Target, a tetratricopeptide repeat protein from Candidatus Melainabacteria bacterium (possibly one domain of it): MNNIADVVVKAEMLEERGEYRKAERMYKKALVMQEKAVGEDHPELADYLYNLGMIQCALEKNTDAERVLNRLLTLLQDDTTERDYDSQEIVLLLDSIRNGNEEDEIQELQAATA
Starting design, an antibody Fv, HC then LC, each chain numbered sequentially from its first residue: VH: EVQLVESGGGLVKPGGSLKLSCTASGFTISSASMSWVRQTPEKRLEWVAFIRKDGSSKYYPDTVKGRFTISRDNAENTLYLQMSSLKSEDTAIYYCARAQRYIFDYWGLGTTLTVSS VL: DIQMTQSPSSLSASLGGRVTITCKASQDIHNALAWYQHKPGKGPRLLIHYAKFLRPGIPSRFSGSGSGRDYSFSISNLEPEDVATYYCLQGKPGYSFGAGTKLELK

All the structures and binding effects here are computed estimates from models, and none of it has been tested in an experiment.

Take LC R55Q first, with the starting design as the current lead. R55 sits in CDR-L2 and forms a salt bridge with target E89. Versus the current lead, the R55Q mutant is predicted to bind about equally well, so the lead stays as it is. Q55 has no lasting contact with the target. Glutamine is polar but uncharged, so the salt bridge has to go; its loss alone apparently costs little here.

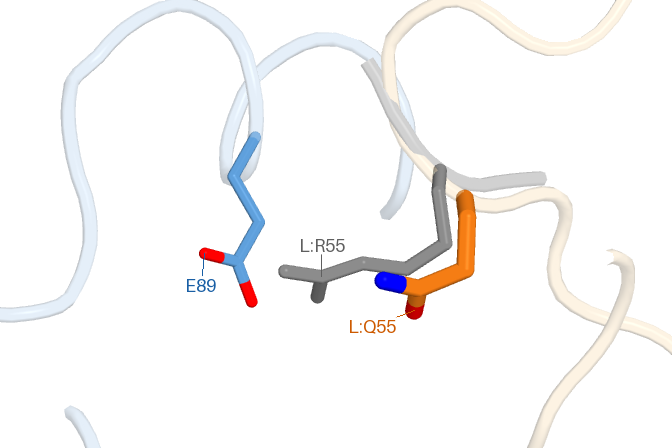
LC R55Q beside target E89, with the old side chain in gray, the new one in orange and the target's residues in blue. Only one of the repeated predictions is pictured each time, with dashes for its possible hydrogen bonds; the text goes by what most predictions agree on, which may be fewer bonds.

LC K92M is a mutation in CDR-L3. K92 uses its side chain to hydrogen-bond to the backbone of target G18, and it also packs against that residue. It is predicted binding to the target that is assessed for the K92M mutant, and the mutant binds about as strongly as the current lead, which is kept. M92 still packs on G18 and now reaches target Y20 too. The extra nonpolar contact probably offsets the missing hydrogen bond.

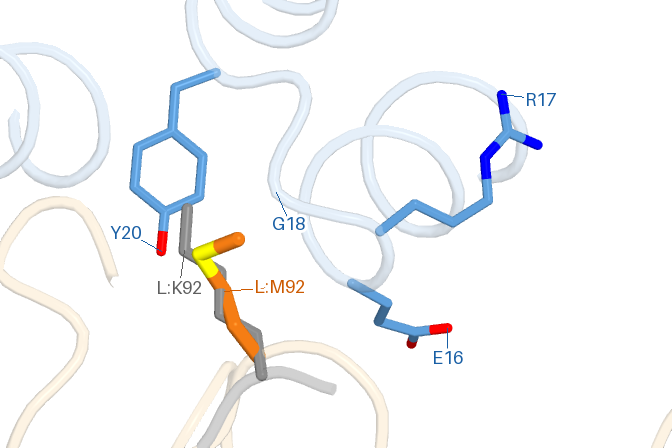
LC K92M with target E16, R17, G18 and Y20.

The LC N31S/F53L mutant changes two loops. N31, in CDR-L1, hydrogen-bonds to target E60, while F53, in CDR-L2, packs against target C57, L93, S96 and I97. The mutant has been compared with the current lead by computation, and its predicted binding is judged roughly equivalent; the lead doesn't change. S31 only grazes E60, and L53 keeps just L93. The binder also shifts in the model: HC Y102 gains a hydrogen bond to target E15 and packing on Y20 and A58, while HC R98 loses its salt bridge with D84, HC R101 its hydrogen bond to the backbone of N51, and LC P56 its packing on E89. Gains and losses may roughly cancel.

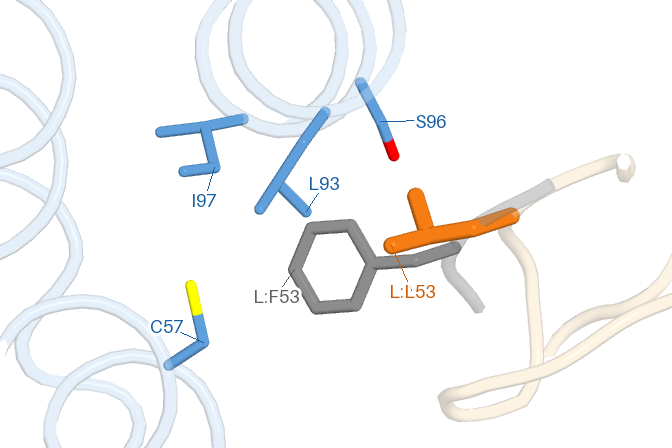
LC F53L with target C57, L93, S96 and I97.

LC H49L/F53W/K92T is a triple mutant. H49 is a framework residue right next to CDR-L2 and only brushes target M54, E89 and L93. F53 fills the C57/L93/S96/I97 site, and K92 bonds to the backbone of G18 and packs on it. For H49L/F53W/K92T, predicted binding to the target is lower, and the lead stays. The model doesn't settle on a trustworthy arrangement for this mutant, so the contacts can't say which of the three mutations matters.

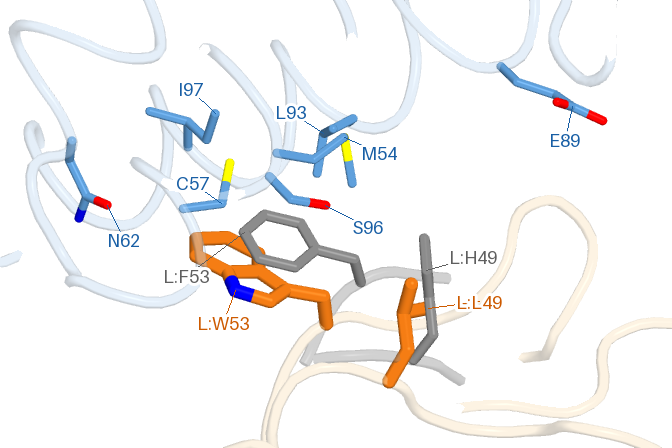
LC F53W and H49L with target M54, C57, N62, E89, L93, S96 and I97.

HC R101T/LC K92T touches both chains. R101, in CDR-H3, is busy: it packs on target E15, forms a salt bridge with it, and hydrogen-bonds to N51, including its backbone. K92 again holds G18. Versus the current lead, the R101T/K92T mutant is predicted to bind worse, so it isn't carried forward. There is no reliable pose here either. Threonine is short and uncharged, so it can't replace arginine's salt bridge with E15, which is a likely part of the problem, though K92T changes at the same time.

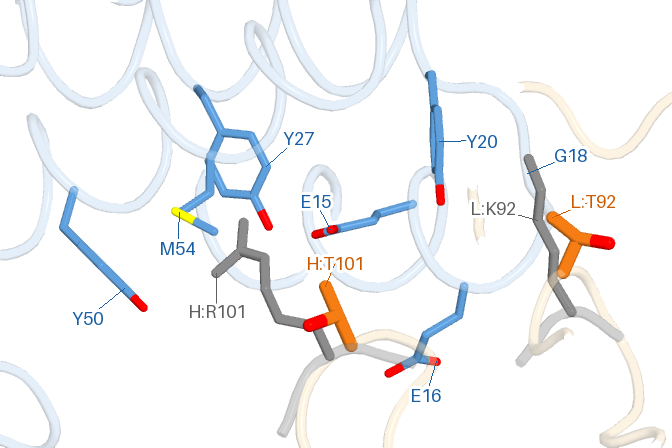
HC R101T and LC K92T, laid onto the earlier design's pose, with target E15, E16, G18, Y20, Y27, Y50 and M54.

HC Q100R/Y102R puts two arginines in CDR-H3, either side of R101. In the current lead, Q100 just grazes target Y50 and D84, and Y102 just grazes Y20. It is predicted binding to the target that is assessed for the Q100R/Y102R mutant, and the mutant binds more strongly than the current lead, so it becomes the new lead. R100 now packs on D84, and R102 packs on E16 and hydrogen-bonds to its backbone. HC R101 loses its bond to the backbone of N51, and LC H30 its packing on Y20. Positive charge next to acidic D84 and E16 is a plausible reason, but the two mutations aren't separated.

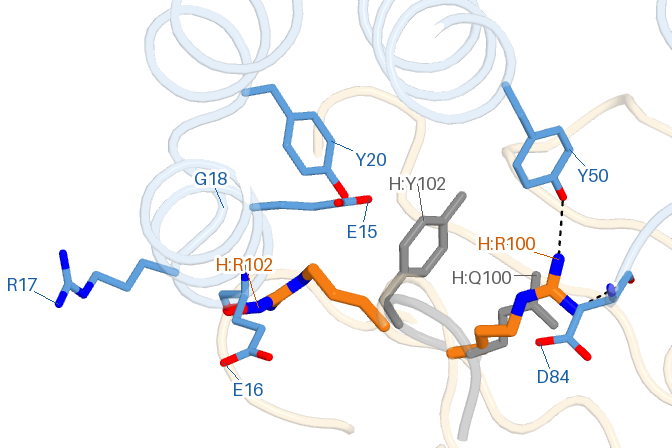
HC Y102R and Q100R with target E15, E16, R17, G18, Y20, Y50 and D84.

LC F53H goes back to CDR-L2, alone this time. F53 still packs on target C57, L93, S96 and I97. The F53H mutant has been compared with the current lead by computation, and its predicted binding is judged worse; the lead is kept. H53 packs only on L93 and adds a hydrogen bond to S96, while HC R102 picks up bonds to the backbone of E15 and to Y20. Histidine is more polar than phenylalanine, so it probably suits this largely nonpolar site less well, and the new hydrogen bonds don't make up for it.

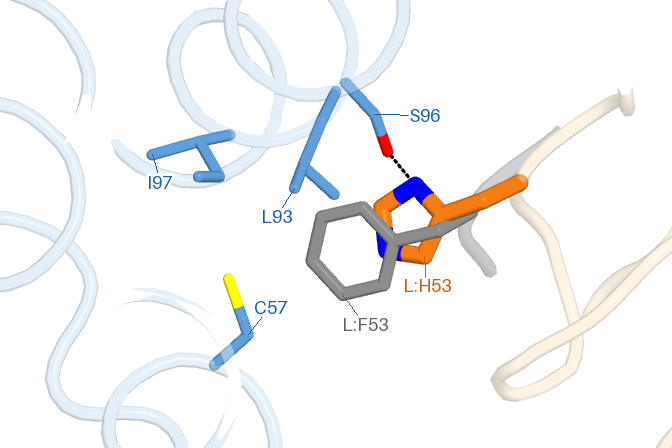
LC F53H with target C57, L93, S96 and I97.

LC N31S/K92Y pairs CDR-L1 with CDR-L3. N31 now both hydrogen-bonds to and packs on target E60, and K92 still bonds to the backbone of G18 and packs on it. For N31S/K92Y, predicted binding to the target is lower, so the lead stays. S31 keeps its hydrogen bond but not the packing, as expected of a smaller side chain. Y92 packs on G18 and Y20 without the old bond. Which mutation does the damage can't be told from this pair.

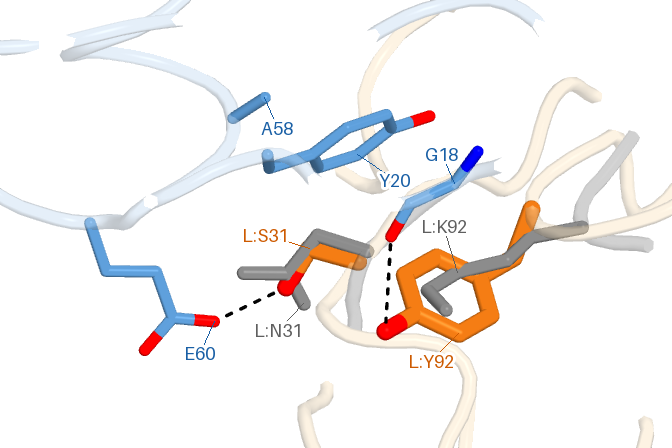
LC K92Y and N31S with target G18, Y20, A58 and E60.

HC R100Y/LC N31S/LC Y50N is another triple. HC R100 packs on target D84 and LC N31 holds E60. LC Y50, in CDR-L2, hydrogen-bonds to E15 and packs on M54 and A58. Versus the current lead, the R100Y/N31S/Y50N mutant is predicted to bind worse, and it is dropped. HC Y100 bonds to target Y50 instead of packing on D84, S31 keeps only its hydrogen bond, and N50 merely skims M54. LC H30 gains Y20 and LC P93 gains R17, but HC R101 loses its packing on N51 and LC R55 its salt bridge with E89. The smaller, non-aromatic asparagine likely covers M54 and A58 poorly, though its share of the drop is unknown.

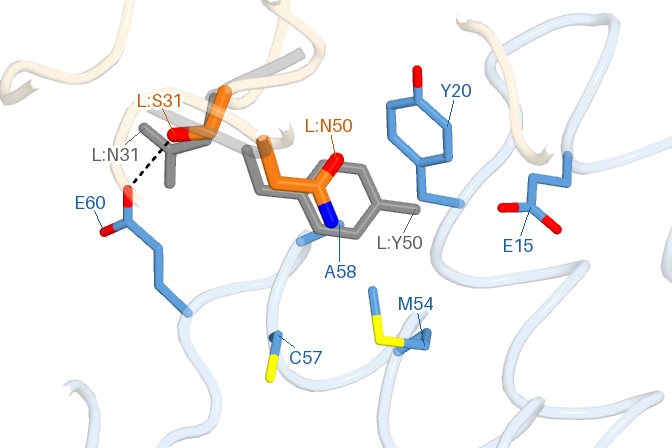
LC Y50N and N31S with target E15, Y20, M54, C57, A58 and E60.

HC R102Q revisits one of the CDR-H3 arginines on its own. R102 packs on target E16 and hydrogen-bonds to its backbone. It is predicted binding to the target that is assessed for the R102Q mutant, and the mutant binds more strongly than the current lead, so Q102 is carried forward. Q102 packs on E15, E16 and Y20, and hydrogen-bonds to Y20 and to the backbone of E15. LC N31 gains a bond to the backbone of A58, while HC R101 loses its packing on N51. Glutamine is polar without being charged, which may let it work with both the acidic residues and the tyrosine.

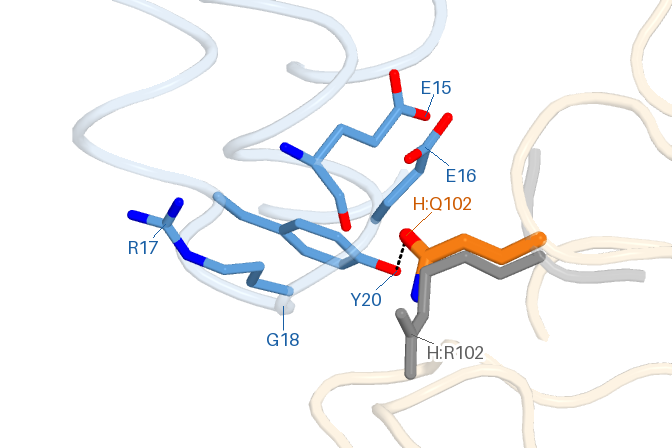
HC R102Q with target E15, E16, R17, G18 and Y20.

HC R100Q/LC K52Y removes a positive charge from each chain. R100 packs on target D84 and hydrogen-bonds to its backbone, while K52, in CDR-L2, only grazes E60 and S96. The R100Q/K52Y mutant has been compared with the current lead by computation, and its predicted binding is judged worse; the lead stays. Q100 is back to skimming target Y50 and D84, and Y52 finds no lasting contact. HC Q102 also loses its packing on E16, and LC N31 its bond to the backbone of A58. Losing arginine's charge beside D84 is a reasonable suspect, with K52Y as a possible accomplice.

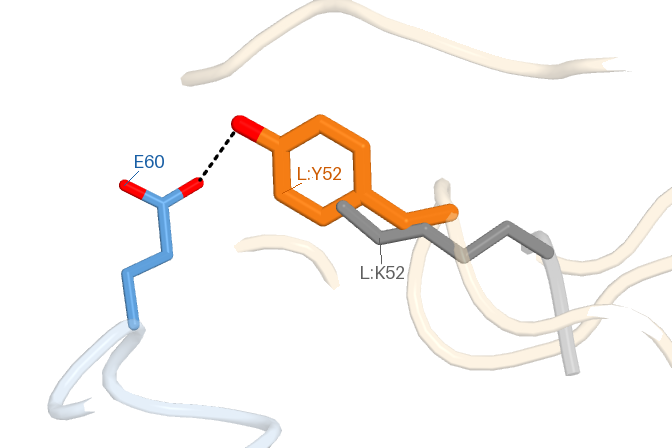
LC K52Y with target E60.

LC H30P/H49I/K92Y spans CDR-L1, the framework and CDR-L3. H30 grazes target Y20 and A58, H49 grazes M54, and K92 by now only packs on G18. For H30P/H49I/K92Y, predicted binding to the target is higher, so all three mutations enter the current lead. P30 packs on Y20, I49 still only brushes M54, and Y92 covers both R17 and G18. In exchange, HC Q102 loses its contacts with Y20 and LC N31 its bond to the backbone of A58. Extra contact from P30 and the large aromatic Y92 may explain the gain, but nothing here isolates either one.

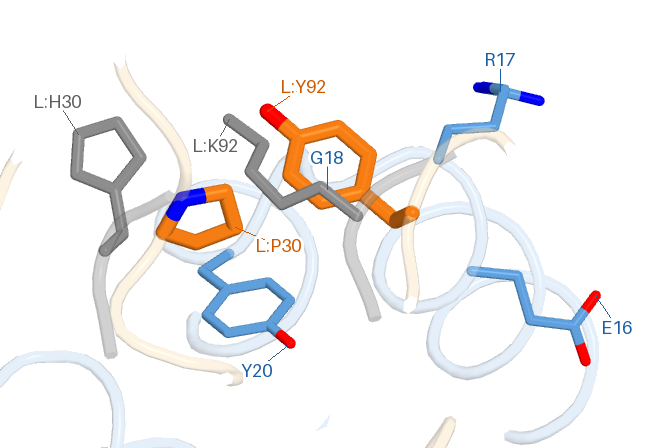
LC K92Y and H30P with target E16, R17, G18 and Y20.

HC R52Y/HC Q102Y/LC P30T changes three contact positions. R52, in CDR-H2, makes salt bridges with target E12 and E16. Q102 packs on E16, and P30 on Y20. Versus the current lead, the R52Y/Q102Y/P30T mutant is predicted to bind far worse, so it goes no further. HC Y52 packs on M13 and E16, Y102 barely reaches Y20, and T30 only skims Y20 and A58, while HC R101 gains packing on E15. Tyrosine has no positive charge to pair with E12 and E16, which probably contributes, though three mutations share the blame.

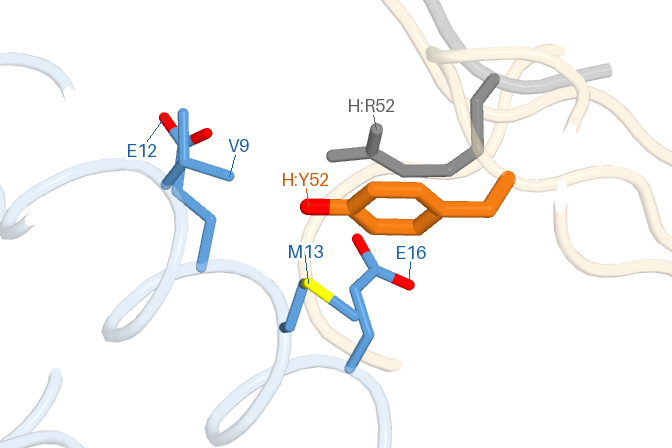
HC R52Y with target V9, E12, M13 and E16.

LC F53R is a single mutation at the CDR-L2 phenylalanine, which packs on target C57, L93, S96 and I97. It is predicted binding to the target that is assessed for the F53R mutant, and the mutant binds less strongly than the current lead, which stays. R53 hydrogen-bonds to N62 and S96 but packs only on L93; HC Q102 gains packing on E15. A charged side chain is likely a poor match for a site that offers mostly nonpolar surface.

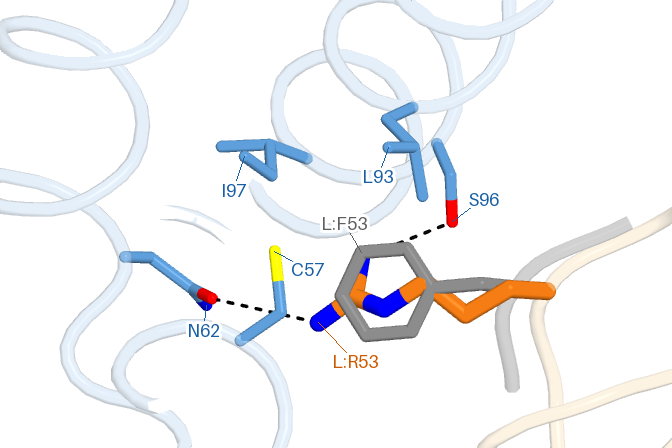
LC F53R with target C57, N62, L93, S96 and I97.

HC Q102R/LC N31S puts arginine back in CDR-H3 and serine in CDR-L1. Q102 packs on target E16, while N31 hydrogen-bonds to and packs on E60. The Q102R/N31S mutant has been compared with the current lead by computation, and its predicted binding is judged about equivalent, so the lead is unchanged. R102 still packs on E16, and S31 keeps the bond to E60 without the packing. LC Y92 gains a hydrogen bond to the backbone of R17, whereas HC R52 loses its salt bridge with E12. Arginine and glutamine can both offer polar contact near E16, which fits the small change.

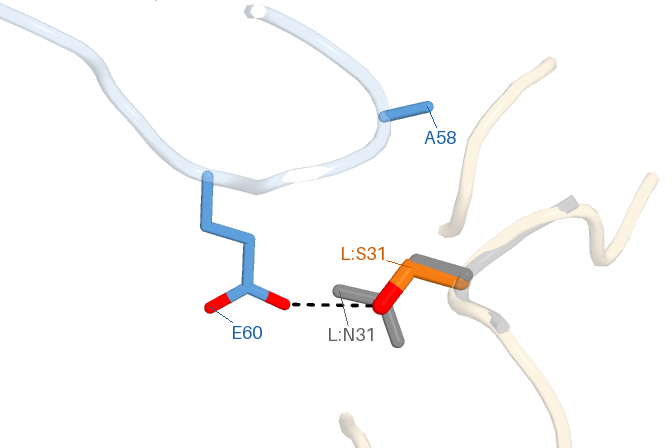
LC N31S with target A58 and E60.

LC R55Y returns to the CDR-L2 arginine, which packs on target E89 and forms a salt bridge with it. For R55Y, predicted binding to the target is lower, and the lead stays. Y55 has no lasting contact. HC Q102 regains its hydrogen bond and packing with Y20, but LC A32 loses Y20 and LC P56 loses L92. The missing salt bridge can't be the whole story, since R55Q lost it too, in the starting design, at little predicted cost. Tyrosine's bulky ring may simply fit less well.

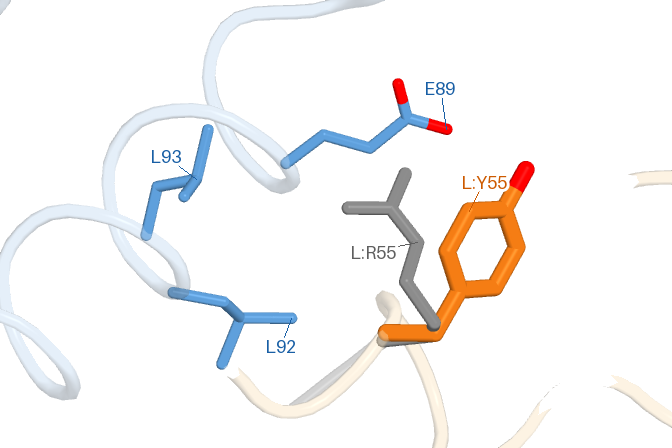
LC R55Y with target E89, L92 and L93.

HC Q102R/LC L54I tries arginine at 102 again, alongside a swap of similar nonpolar side chains in CDR-L2. Q102 packs on target E16, and L54 only grazes L92 and S96. Versus the current lead, the Q102R/L54I mutant is predicted to bind about equally well, so neither mutation is adopted. R102 packs on E16 and Y20 and hydrogen-bonds to the backbone of E16, while HC R101 gains packing on E15 and N51. I54 grazes the same two residues as before, as its similar size and character would suggest.

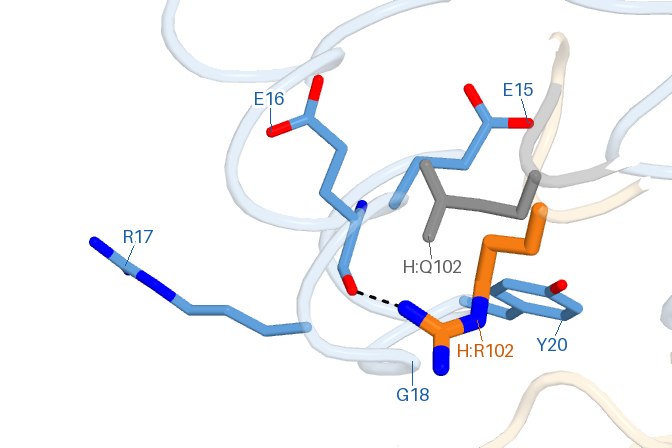
HC Q102R with target E15, E16, R17, G18 and Y20.

The overall best is therefore the H30P/H49I/K92Y mutant, which also carries HC Q100R and Y102Q relative to the start. Its predicted binding is far better than the starting design's.

Final design, HC then LC: VH: EVQLVESGGGLVKPGGSLKLSCTASGFTISSASMSWVRQTPEKRLEWVAFIRKDGSSKYYPDTVKGRFTISRDNAENTLYLQMSSLKSEDTAIYYCARARRQIFDYWGLGTTLTVSS VL: DIQMTQSPSSLSASLGGRVTITCKASQDIPNALAWYQHKPGKGPRLLIIYAKFLRPGIPSRFSGSGSGRDYSFSISNLEPEDVATYYCLQGYPGYSFGAGTKLELK

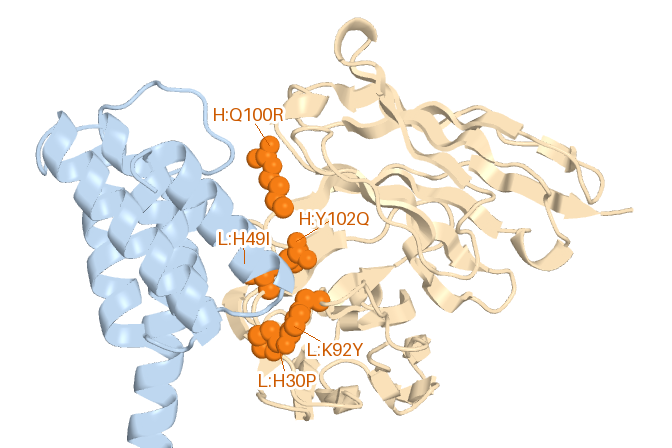
The whole final complex, with the target in pale blue, the binder in pale orange and the side chains that differ from the start as orange spheres.

So what does this target want? On the HC side, the predictions favor positive charge facing its acidic residues: R52 and K53 toward E12 and E16, R100 at D84, and R101 at E15. Replacing R52, R100 or R101 always comes with a predicted loss, but always alongside other mutations, so the individual costs are open. K53 is never varied. At 102, a long polar side chain near E16 looks good. Glutamine beats arginine in the one direct test, yet the two come out about level later, with other mutations present; tyrosine appears only in weaker combinations.

On the LC side, keep F53 against C57, L93, S96 and I97. Histidine and arginine are each predicted to hurt there on their own, while leucine is tolerated alongside N31S, so nonpolar character seems to matter more than an aromatic ring. Y50 covers M54, C57 and A58, and the only alternative tried, asparagine, sits in a losing triple. At 55, keep arginine near E89 or perhaps use glutamine, but avoid tyrosine. N31 serves E60 well, and serine may do nearly as well. P30 against Y20 and Y92 against R17 and G18 belong to the best design, but Y92 also appears in a losing pair, so treat that choice as dependent on its surroundings.